The starting design is a 77-residue minibinder that rests its second and third helices against a DUF2250 domain-containing protein from unclassified candidate division Zixibacteria. Every structure and binding outcome described here is computed, not measured.

Target sequence: MKLKEKYILANCCQPAEDDLITGYYSHDNFIKVHRSDCPNLAKAETSRLVSLDWPDIIQNDEFIPGDDYSSLDEIDFDILAHHYRMGIDYSLAVAALLNLDDKTVFERHRKLRQMSLLERVEPVMVQYRKNIVKNKWIKHRNHTYYDLTDKGRDYLKYHDHNS

Starting design: NDEEEWKEFKEAIRSLIRAFLNDPDYLKKALLDVREMLFSTDNEKIKDALRRVYRILIRYGGDYEEAYRKAMEVLDQ

In silico complex, binder last:
């Protein structure tokens, strides 16, 4: 059984394929896969818990370097690099940080998702942003969030190797 | 006043990257700090510098001596 790169089996409970599983989004941008009854989850930050199912995290596709990447430019690379380093994030934050037009980033996030280099994720996973806006509005919860896929990670490795 | 804010900003970035150089596991903390500073300031010169520093860190974060050198070049402008 081979997992997608961002998932790592937890050492404490060593979940098997017939176990119910829950993920913990770690500070190093990996999701640690635990048995749902693992005692260590009881102490975890609730905002980092991720509902998982085995079919969604098992690697099914074989990466083929170089094939669809000729359509990618420096903007696409910077967006992927952002997600590689920062992890899960939303389009308006990416636009602000990379000094890009909002509509450009929305389009590129859609393009990269269609190419399977990014995937849409549930926004509940990013509660650590509460002190970014010093008012009663919490804008992060109303955004579409993306994360880097294994294919996206492999593209970044390919680009460094062949650029 | 803007000169004082710029001086404080440069010291903050220098300190942030020095912490990252001493412990590469702090790269994400450095990125989060730059992000927080960008969303906290109204100073356009500082915003521009933060965006340029951010791009350097996401591209060169695996080579922290190169990242430091490039970031200091931004601050010298």
């Amino acid at each position: 059984m081979k997992l997608k790169e961002k998932y790592i089996l937890a050492n404490c409970c060593q979940p098997a394929e017939d176990d119910l599983i829950t993920g913990y989004y770690s500070h190093d941008n990996f999701i640690k896969v635990h048995r749902s009854d693992c005692p260590n989850l009881a102490k975890a930050e609730t905002s980092r818990l991720v509902s998982l199912d085995w079919p969604d995290i098992i690697q099914n596709d074989e990466f083929i370097p170089g094939d669809d990447y000729s359509s990618l430019d420096e903007i696409d690379f910077d967006i992927l690099a952002h997600h590689y380093r920062m992890g899960i994030d939303y389009s308006l934050a990416v636009a602000a940080l990379l000094n890009l037009d909002d509509k450009t980033v929305f389009e590129r996030h859609r393009k990269l998702r269609q190419m399977s280099l990014l995937e849409r994720v549930e926004p509940v996973m990013v509660q650590y942003r509460k002190n970014i806006v010093k008012n009663k509005w919490i804008k992060h919860r109303n955004h579409t969030y993306y994360d880097l896929t294994d294919k996206g990670r492999d593209y970044l490795k390919y680009h460094d190797h062949n650029s | 006043n803007d000169e004082e804010e710029w001086k404080e900003f440069k010291e903050a970035i220098r300190s942030l990257i020095r912490a990252f150089l001493n412990d590469p596991d702090y790269l994400k903390k450095a990125l989060l700090d730059v992000r927080e500073m960008l969303f906290s300031t109204d100073n356009e010169k500082i915003k521009d510098a933060l965006r340029r520093v951010y791009r350097i860190l996401i591209r060169y974060g695996g080579d922290y001596e190169e990242a430091y050198r490039k970031a200091m070049e931004v601050l010298d402008q």

On binder helix 2, Leu27, Lys28, Leu31 and Leu32 gather around the target's Arg85 and Met86, while Arg35, Leu38 and Phe39 lie around its Ala96 and Leu97. On helix 3, Arg51 and Tyr54 meet the target stretch from Ala96 to Asn99. Binder Arg55, Ile58 and Arg59 face the helical target surface running from Glu74 to Arg85. Each trial makes one edit to the current lead, the best binder design so far.

Q: Binder Tyr54 hydrogen-bonds to target His82 and packs against His82, Met86, Leu97 and Leu98. What does Tyr54 to Asn do?

A: Predicted affinity is about the same, and the starting design remains the current lead. Asn54 touches only target Leu97, hydrogen-bonding to its backbone, and binder Arg55 loses its bond to the backbone of target Leu98. The new hydrogen bond may offset the lost contacts.

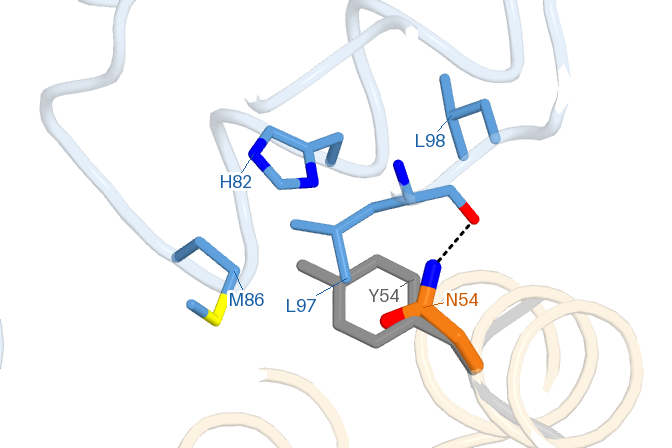
Tyr54 to Asn, with the old side chain gray, the new one orange, and target His82, Met86, Leu97 and Leu98 blue. In every panel, a dashed line is a polar contact in that particular model; the text follows the consensus of the predictions, so the two can differ.

Q: What about Tyr54 to Leu, in the same largely hydrophobic patch?

A: Computed binding goes down, so tyrosine stays. The variant cannot be placed reliably on the target. Leucine lacks the side-chain hydrogen bonding that tyrosine and asparagine share, which suggests that hydrophobicity alone is not enough here.

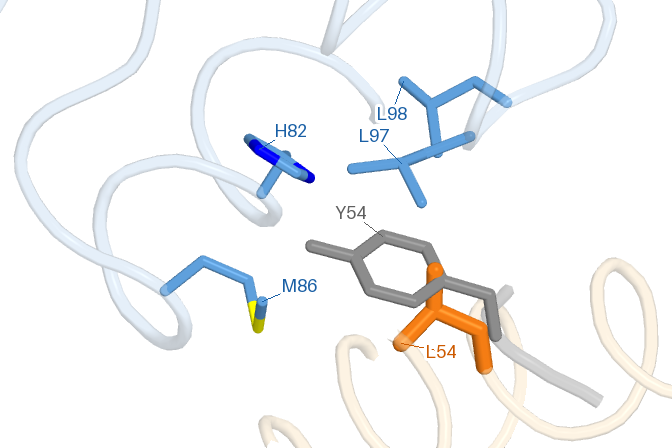
Tyr54 to Leu beside target His82, Met86, Leu97 and Leu98.

Q: How does Tyr54 to Arg fare, replacing the ring beside target His82 with a long, charged side chain?

A: It is predicted to weaken binding and is dropped. Its position on the target is uncertain. The patch may accept a neutral polar group more readily than a charge, which is costly to bury.

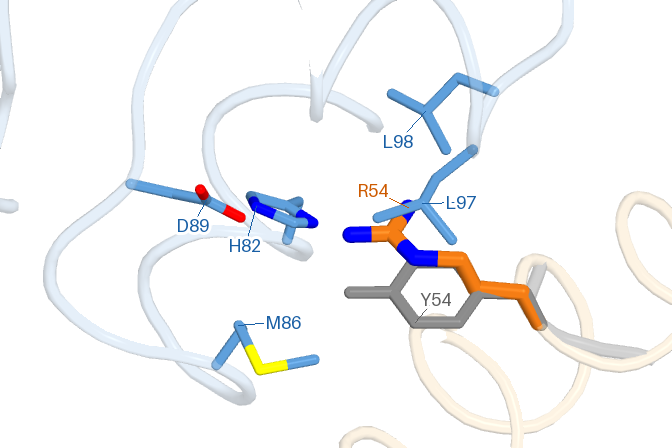
Tyr54 to Arg, overlaid on the earlier design's pose, with target His82, Met86, Asp89, Leu97 and Leu98.

Q: Binder Arg51 hydrogen-bonds to the backbone of target Ala96 and rests against Asn99. What follows from Arg51 to Gln?

A: Predicted affinity increases, and this becomes the current lead. Gln51 makes the same contacts, so they do not explain the gain. Possibly a shorter, neutral side chain supplies the hydrogen bond while giving up less freedom of motion.

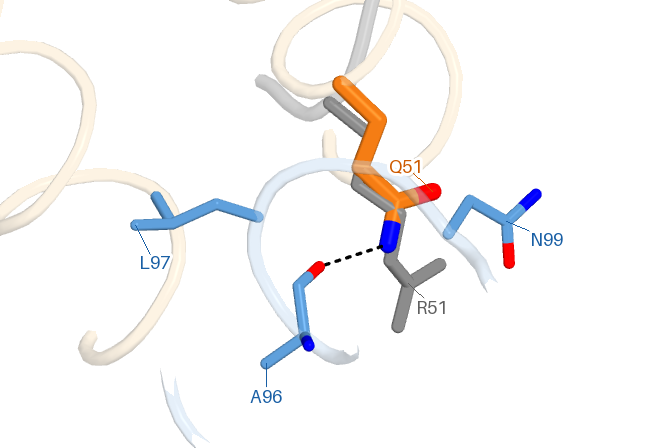
Arg51 to Gln near target Ala96, Leu97 and Asn99.

Q: Binder Ile58 sits against target Ala81, His82 and Arg85, and its backbone hydrogen-bonds to Arg85. What happens with Ile58 to Leu?

A: Predicted affinity is lower, and isoleucine stays. Leu58 loses target Ala81 and the hydrogen bond. Other packing shifts both ways: binder Phe39 gains target Ala93, for example, while binder Arg59 loses target Phe77. Moving the side chain's branch point may spoil the fit between the helices.

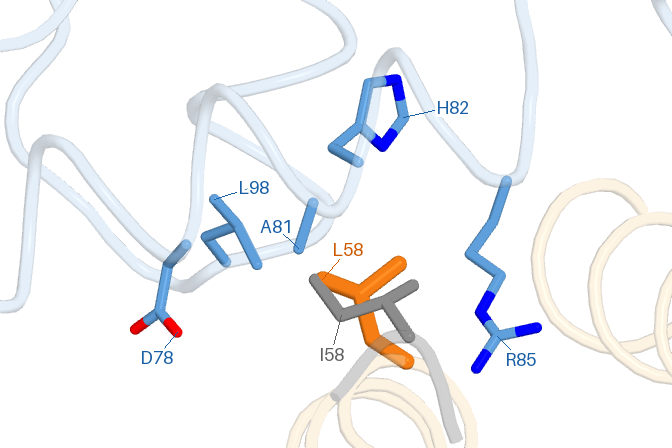
Ile58 to Leu among target Asp78, Ala81, His82, Arg85 and Leu98.

Q: On helix 2, binder Arg35 forms a salt bridge with target Asp89 and touches Leu97 and Arg129. What does Arg35 to Gln bring?

A: Computed binding goes up, and Gln35 joins Gln51 in the current lead. It gives up the salt bridge, keeps target Leu97 and hydrogen-bonds to Arg129. Binder Phe39 also gains target Leu97 and Ile132, and binder Arg59 bonds to the backbone of target Glu74. A neutral amide probably suits the target's Arg129 better than another positive charge does.

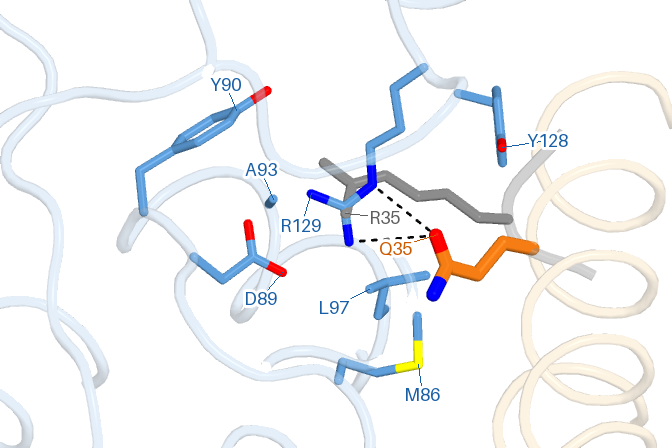
Arg35 to Gln, with target residues including Asp89, Leu97 and Arg129.

Q: With Gln35 in place, binder Ile58 still meets target Ala81, His82 and Arg85. How does Ile58 to Leu fare in this setting?

A: Predicted affinity decreases sharply, and the edit is set aside. Leu58 keeps those contacts and the backbone hydrogen bond, and binder Arg55 gains packing against target Leu98. The contacts do not account for the drop.

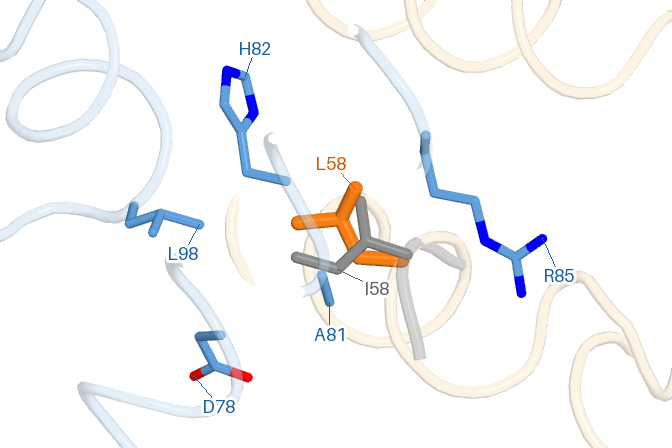
Ile58 to Leu facing target Asp78, Ala81, His82, Arg85 and Leu98.

Q: Binder Gln35 touches target Leu97 and hydrogen-bonds to Arg129. What is the effect of Gln35 to Thr?

A: The variant is expected to be a much weaker binder, so glutamine stays. Thr35 keeps target Leu97 but loses the bond to Arg129, probably because it is too short to reach. Binder Tyr54 also loses its packing against target His82, and binder Arg59 its bond to the backbone of target Glu74.

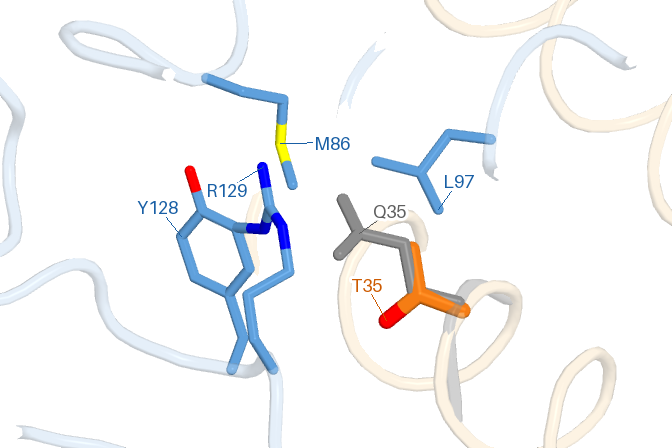
Gln35 to Thr beside target Met86, Leu97, Tyr128 and Arg129.

Q: In the current lead, binder Arg55 only grazes target Asp78 and Leu98. What comes of Arg55 to Asn?

A: Computed binding goes down steeply, and arginine is kept. No dependable arrangement of the complex emerges. Such light contacts do not explain the loss, though a positive charge near the target's acidic Asp78 may matter even without close packing.

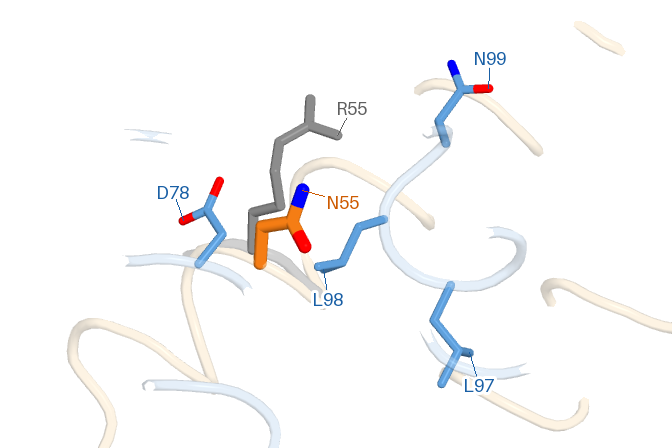
Arg55 to Asn, overlaid on the earlier design's pose, with target Asp78, Leu97, Leu98 and Asn99.

Q: Binder Gln51 bonds to the backbone of target Ala96 and touches Asn99. What does Gln51 to Met do?

A: Predicted affinity is far lower, and the edit is discarded. The prediction does not settle on how this variant docks. Methionine is about as long as glutamine but cannot donate a side-chain hydrogen bond, suggesting that this bond matters.

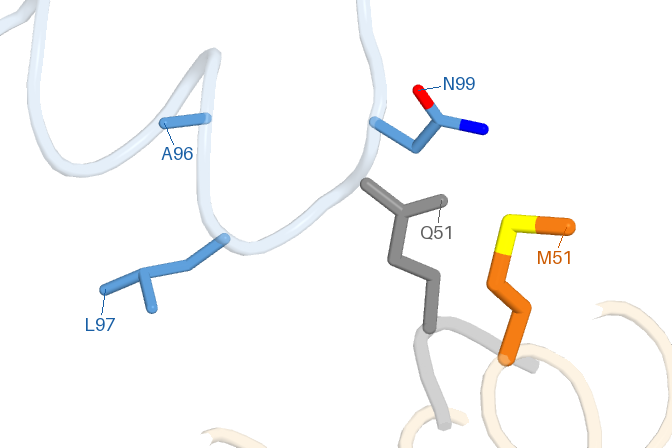
Gln51 to Met near target Ala96, Leu97 and Asn99.

Q: Binder Glu8, on helix 1, makes no consistent contact with the target. What happens with Glu8 to Arg?

A: The edit is predicted to strengthen binding, and the current lead now carries Arg8 with both glutamines. Arg8 makes no consistent target contact either, so direct interactions offer no explanation. The charge reversal might affect the binder's own fold or its longer-range electrostatics.

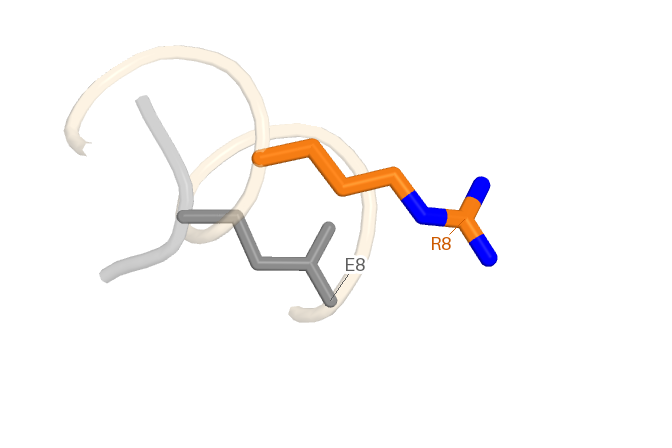
Glu8 to Arg, with no target residue near enough to draw.

Q: Binder Ile58 now touches target Asp78 as well as Ala81, His82 and Arg85. What does Ile58 to Leu do in the design carrying Arg8?

A: Computed binding goes down by a wide margin, and isoleucine remains. Leu58 loses target Asp78 and the backbone hydrogen bond to Arg85, while binder Arg59 loses its bond to the backbone of target Glu74. Since leucine and isoleucine are isomers, shape is the likely cause.

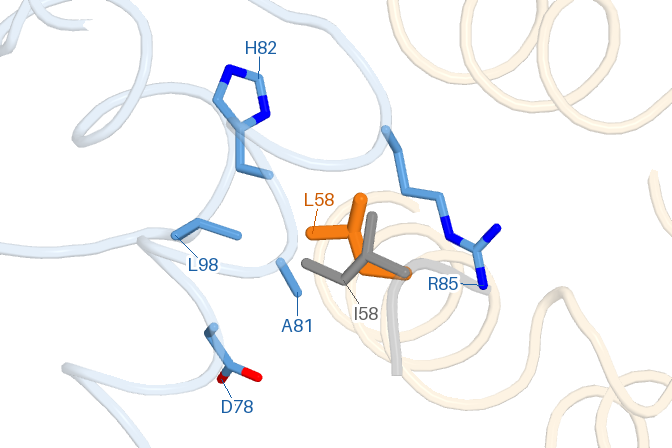
Ile58 to Leu alongside target Asp78, Ala81, His82, Arg85 and Leu98.

Q: Binder Gln35 still contacts target Leu97 and Arg129. What follows from Gln35 to Arg, which restores the starting residue?

A: Predicted affinity decreases greatly, so Gln35 is retained. Arg35 regains the salt bridge with target Asp89, keeps Leu97, and both touches and hydrogen-bonds to Tyr128. However, the bond to target Arg129 disappears, and binder Phe39 loses target Ile132. Those interactions appear to be worth more than the salt bridge.

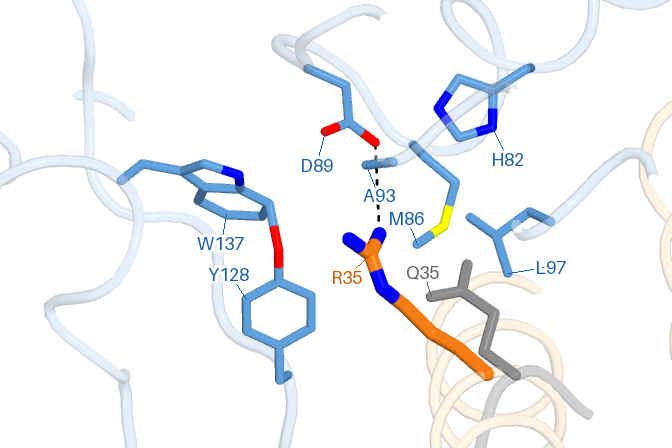
Gln35 to Arg, with target residues including Asp89, Leu97 and Tyr128.

Q: On helix 2, binder Phe39 nestles among target Ala96, Leu97, Ile132 and Trp137. How does Phe39 to Leu turn out?

A: This is expected to be a far weaker binder and is not carried forward. Leu39 reaches only target Ile132, although binder Leu38 picks up target Leu97. The broad aromatic ring probably spans a hydrophobic patch that leucine cannot cover.

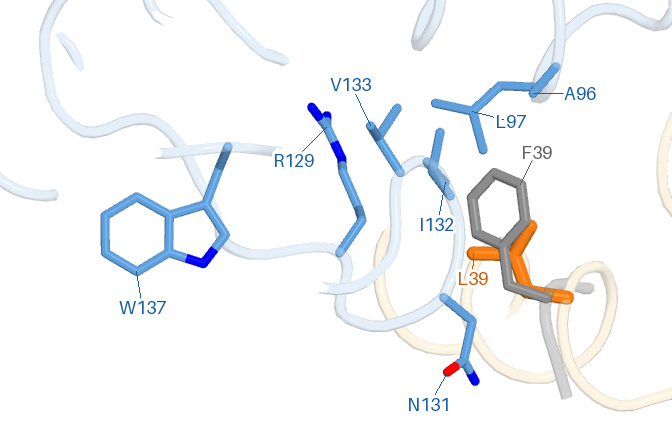
Phe39 to Leu, with target residues including Ala96, Leu97, Ile132 and Trp137.

Q: Binder Ile58 lies against target Asp78, Ala81, His82 and Arg85. What about Ile58 to Arg?

A: Predicted affinity is much lower, and the current lead stands. There is no trustworthy placement from which to read contacts. A long, charged side chain may fit poorly here and be repelled by the target's Arg85.

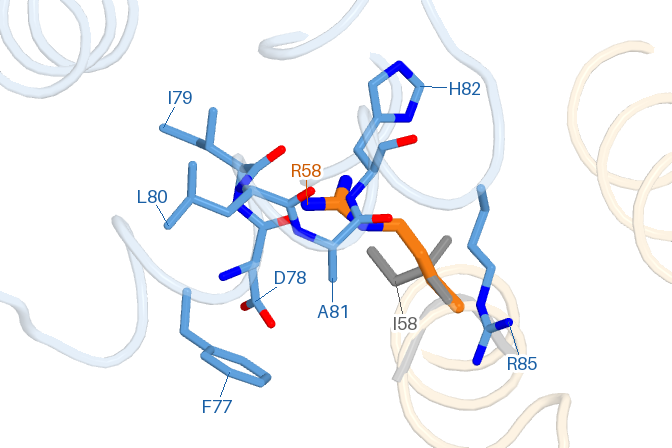
Ile58 to Arg, overlaid on the earlier design's pose, with target residues including Asp78, Ala81, His82 and Arg85.

Q: What does Ile58 to Val do against that same target surface, from Asp78 to Arg85?

A: Computed binding goes down, and isoleucine stays. Val58 keeps target Ala81, His82, Arg85 and the backbone hydrogen bond but loses Asp78. Binder Lys28 gains a bond to the backbone of target His27. Valine branches at the same carbon as isoleucine, which may explain why it costs this lead less than leucine or arginine does.

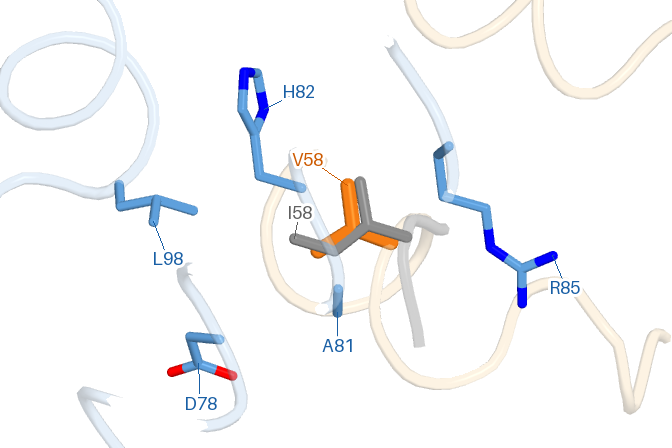
Ile58 to Val among target Asp78, Ala81, His82, Arg85 and Leu98.

Q: Binder Lys28, on helix 2, leans on target Met86. What is the effect of Lys28 to Met?

A: It is predicted to weaken binding, so lysine is kept. Met28 touches the same target residue, leaving the loss unexplained by contacts. Lysine's charged tip may contribute something that packing alone does not.

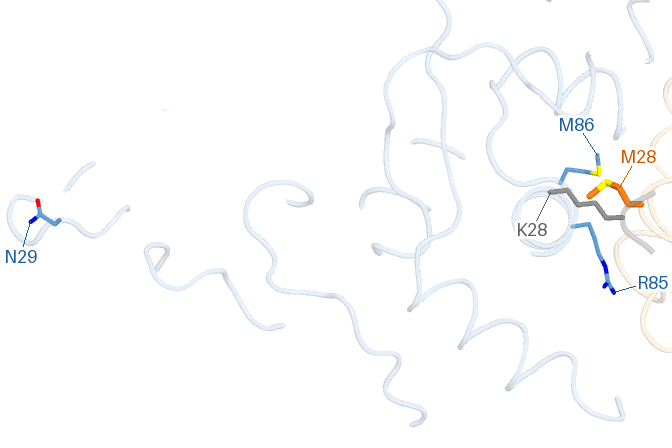
Lys28 to Met beside target Asn29, Arg85 and Met86.

Q: Binder Gln51 still bonds to the backbone of target Ala96 and rests against Asn99. What comes of Gln51 to Asp?

A: Predicted affinity decreases steeply, and glutamine stays. How the variant would sit is unclear. Aspartate is shorter and negatively charged, and it probably cannot supply the hydrogen bond that glutamine and arginine both offer the target backbone.

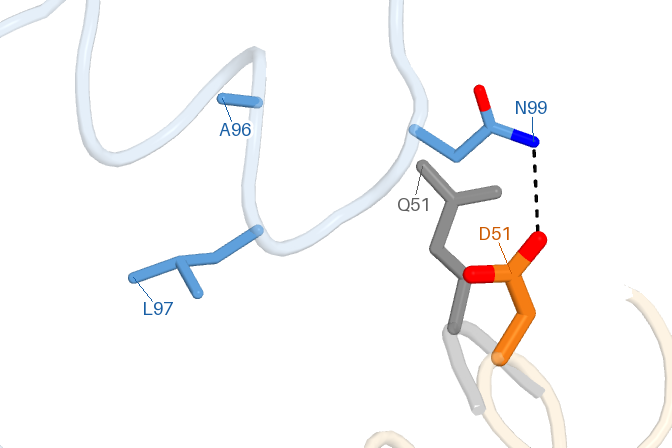
Gln51 to Asp near target Ala96, Leu97 and Asn99.

The best design overall combines Arg51 to Gln, Arg35 to Gln and Glu8 to Arg. Its predicted affinity is far higher than that of the starting design, and its interface is modelled with confidence.

Final design: NDEEEWKRFKEAIRSLIRAFLNDPDYLKKALLDVQEMLFSTDNEKIKDALQRVYRILIRYGGDYEEAYRKAMEVLDQ

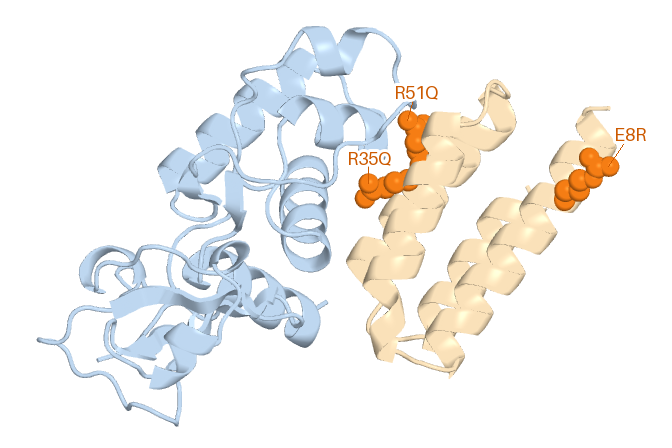
The final complex, with the target pale blue, the binder pale orange, and the edited side chains Arg8, Gln35 and Gln51 as orange spheres.

Against this target, the predictions favor two helices that combine close hydrophobic packing with well-placed neutral hydrogen bonding. On binder helix 2, they favor glutamine at 35 to reach target Arg129, and phenylalanine at 39 to cover target Ala96, Leu97, Ile132 and Trp137. Lysine is preferred to methionine at 28, amid the untested binder leucines 27, 31 and 32 that pack around target Arg85 and Met86.

On helix 3, they favor glutamine at 51 for the backbone of target Ala96, a neutral hydrogen-bonding tyrosine or asparagine at 54, and isoleucine at 58. Binder Arg55 and the untested Arg59 form salt bridges with target Asp78 in the final model, and Arg59 also pairs with target Glu74. Away from the interface, arginine is preferred to glutamate at binder position 8, for reasons that remain unclear.

The predictions argue against arginine or threonine at 35, leucine at 39, methionine or aspartate at 51, leucine or arginine at 54, and asparagine at 55. At 58 they disfavor arginine and even isoleucine's close relatives, leucine and valine.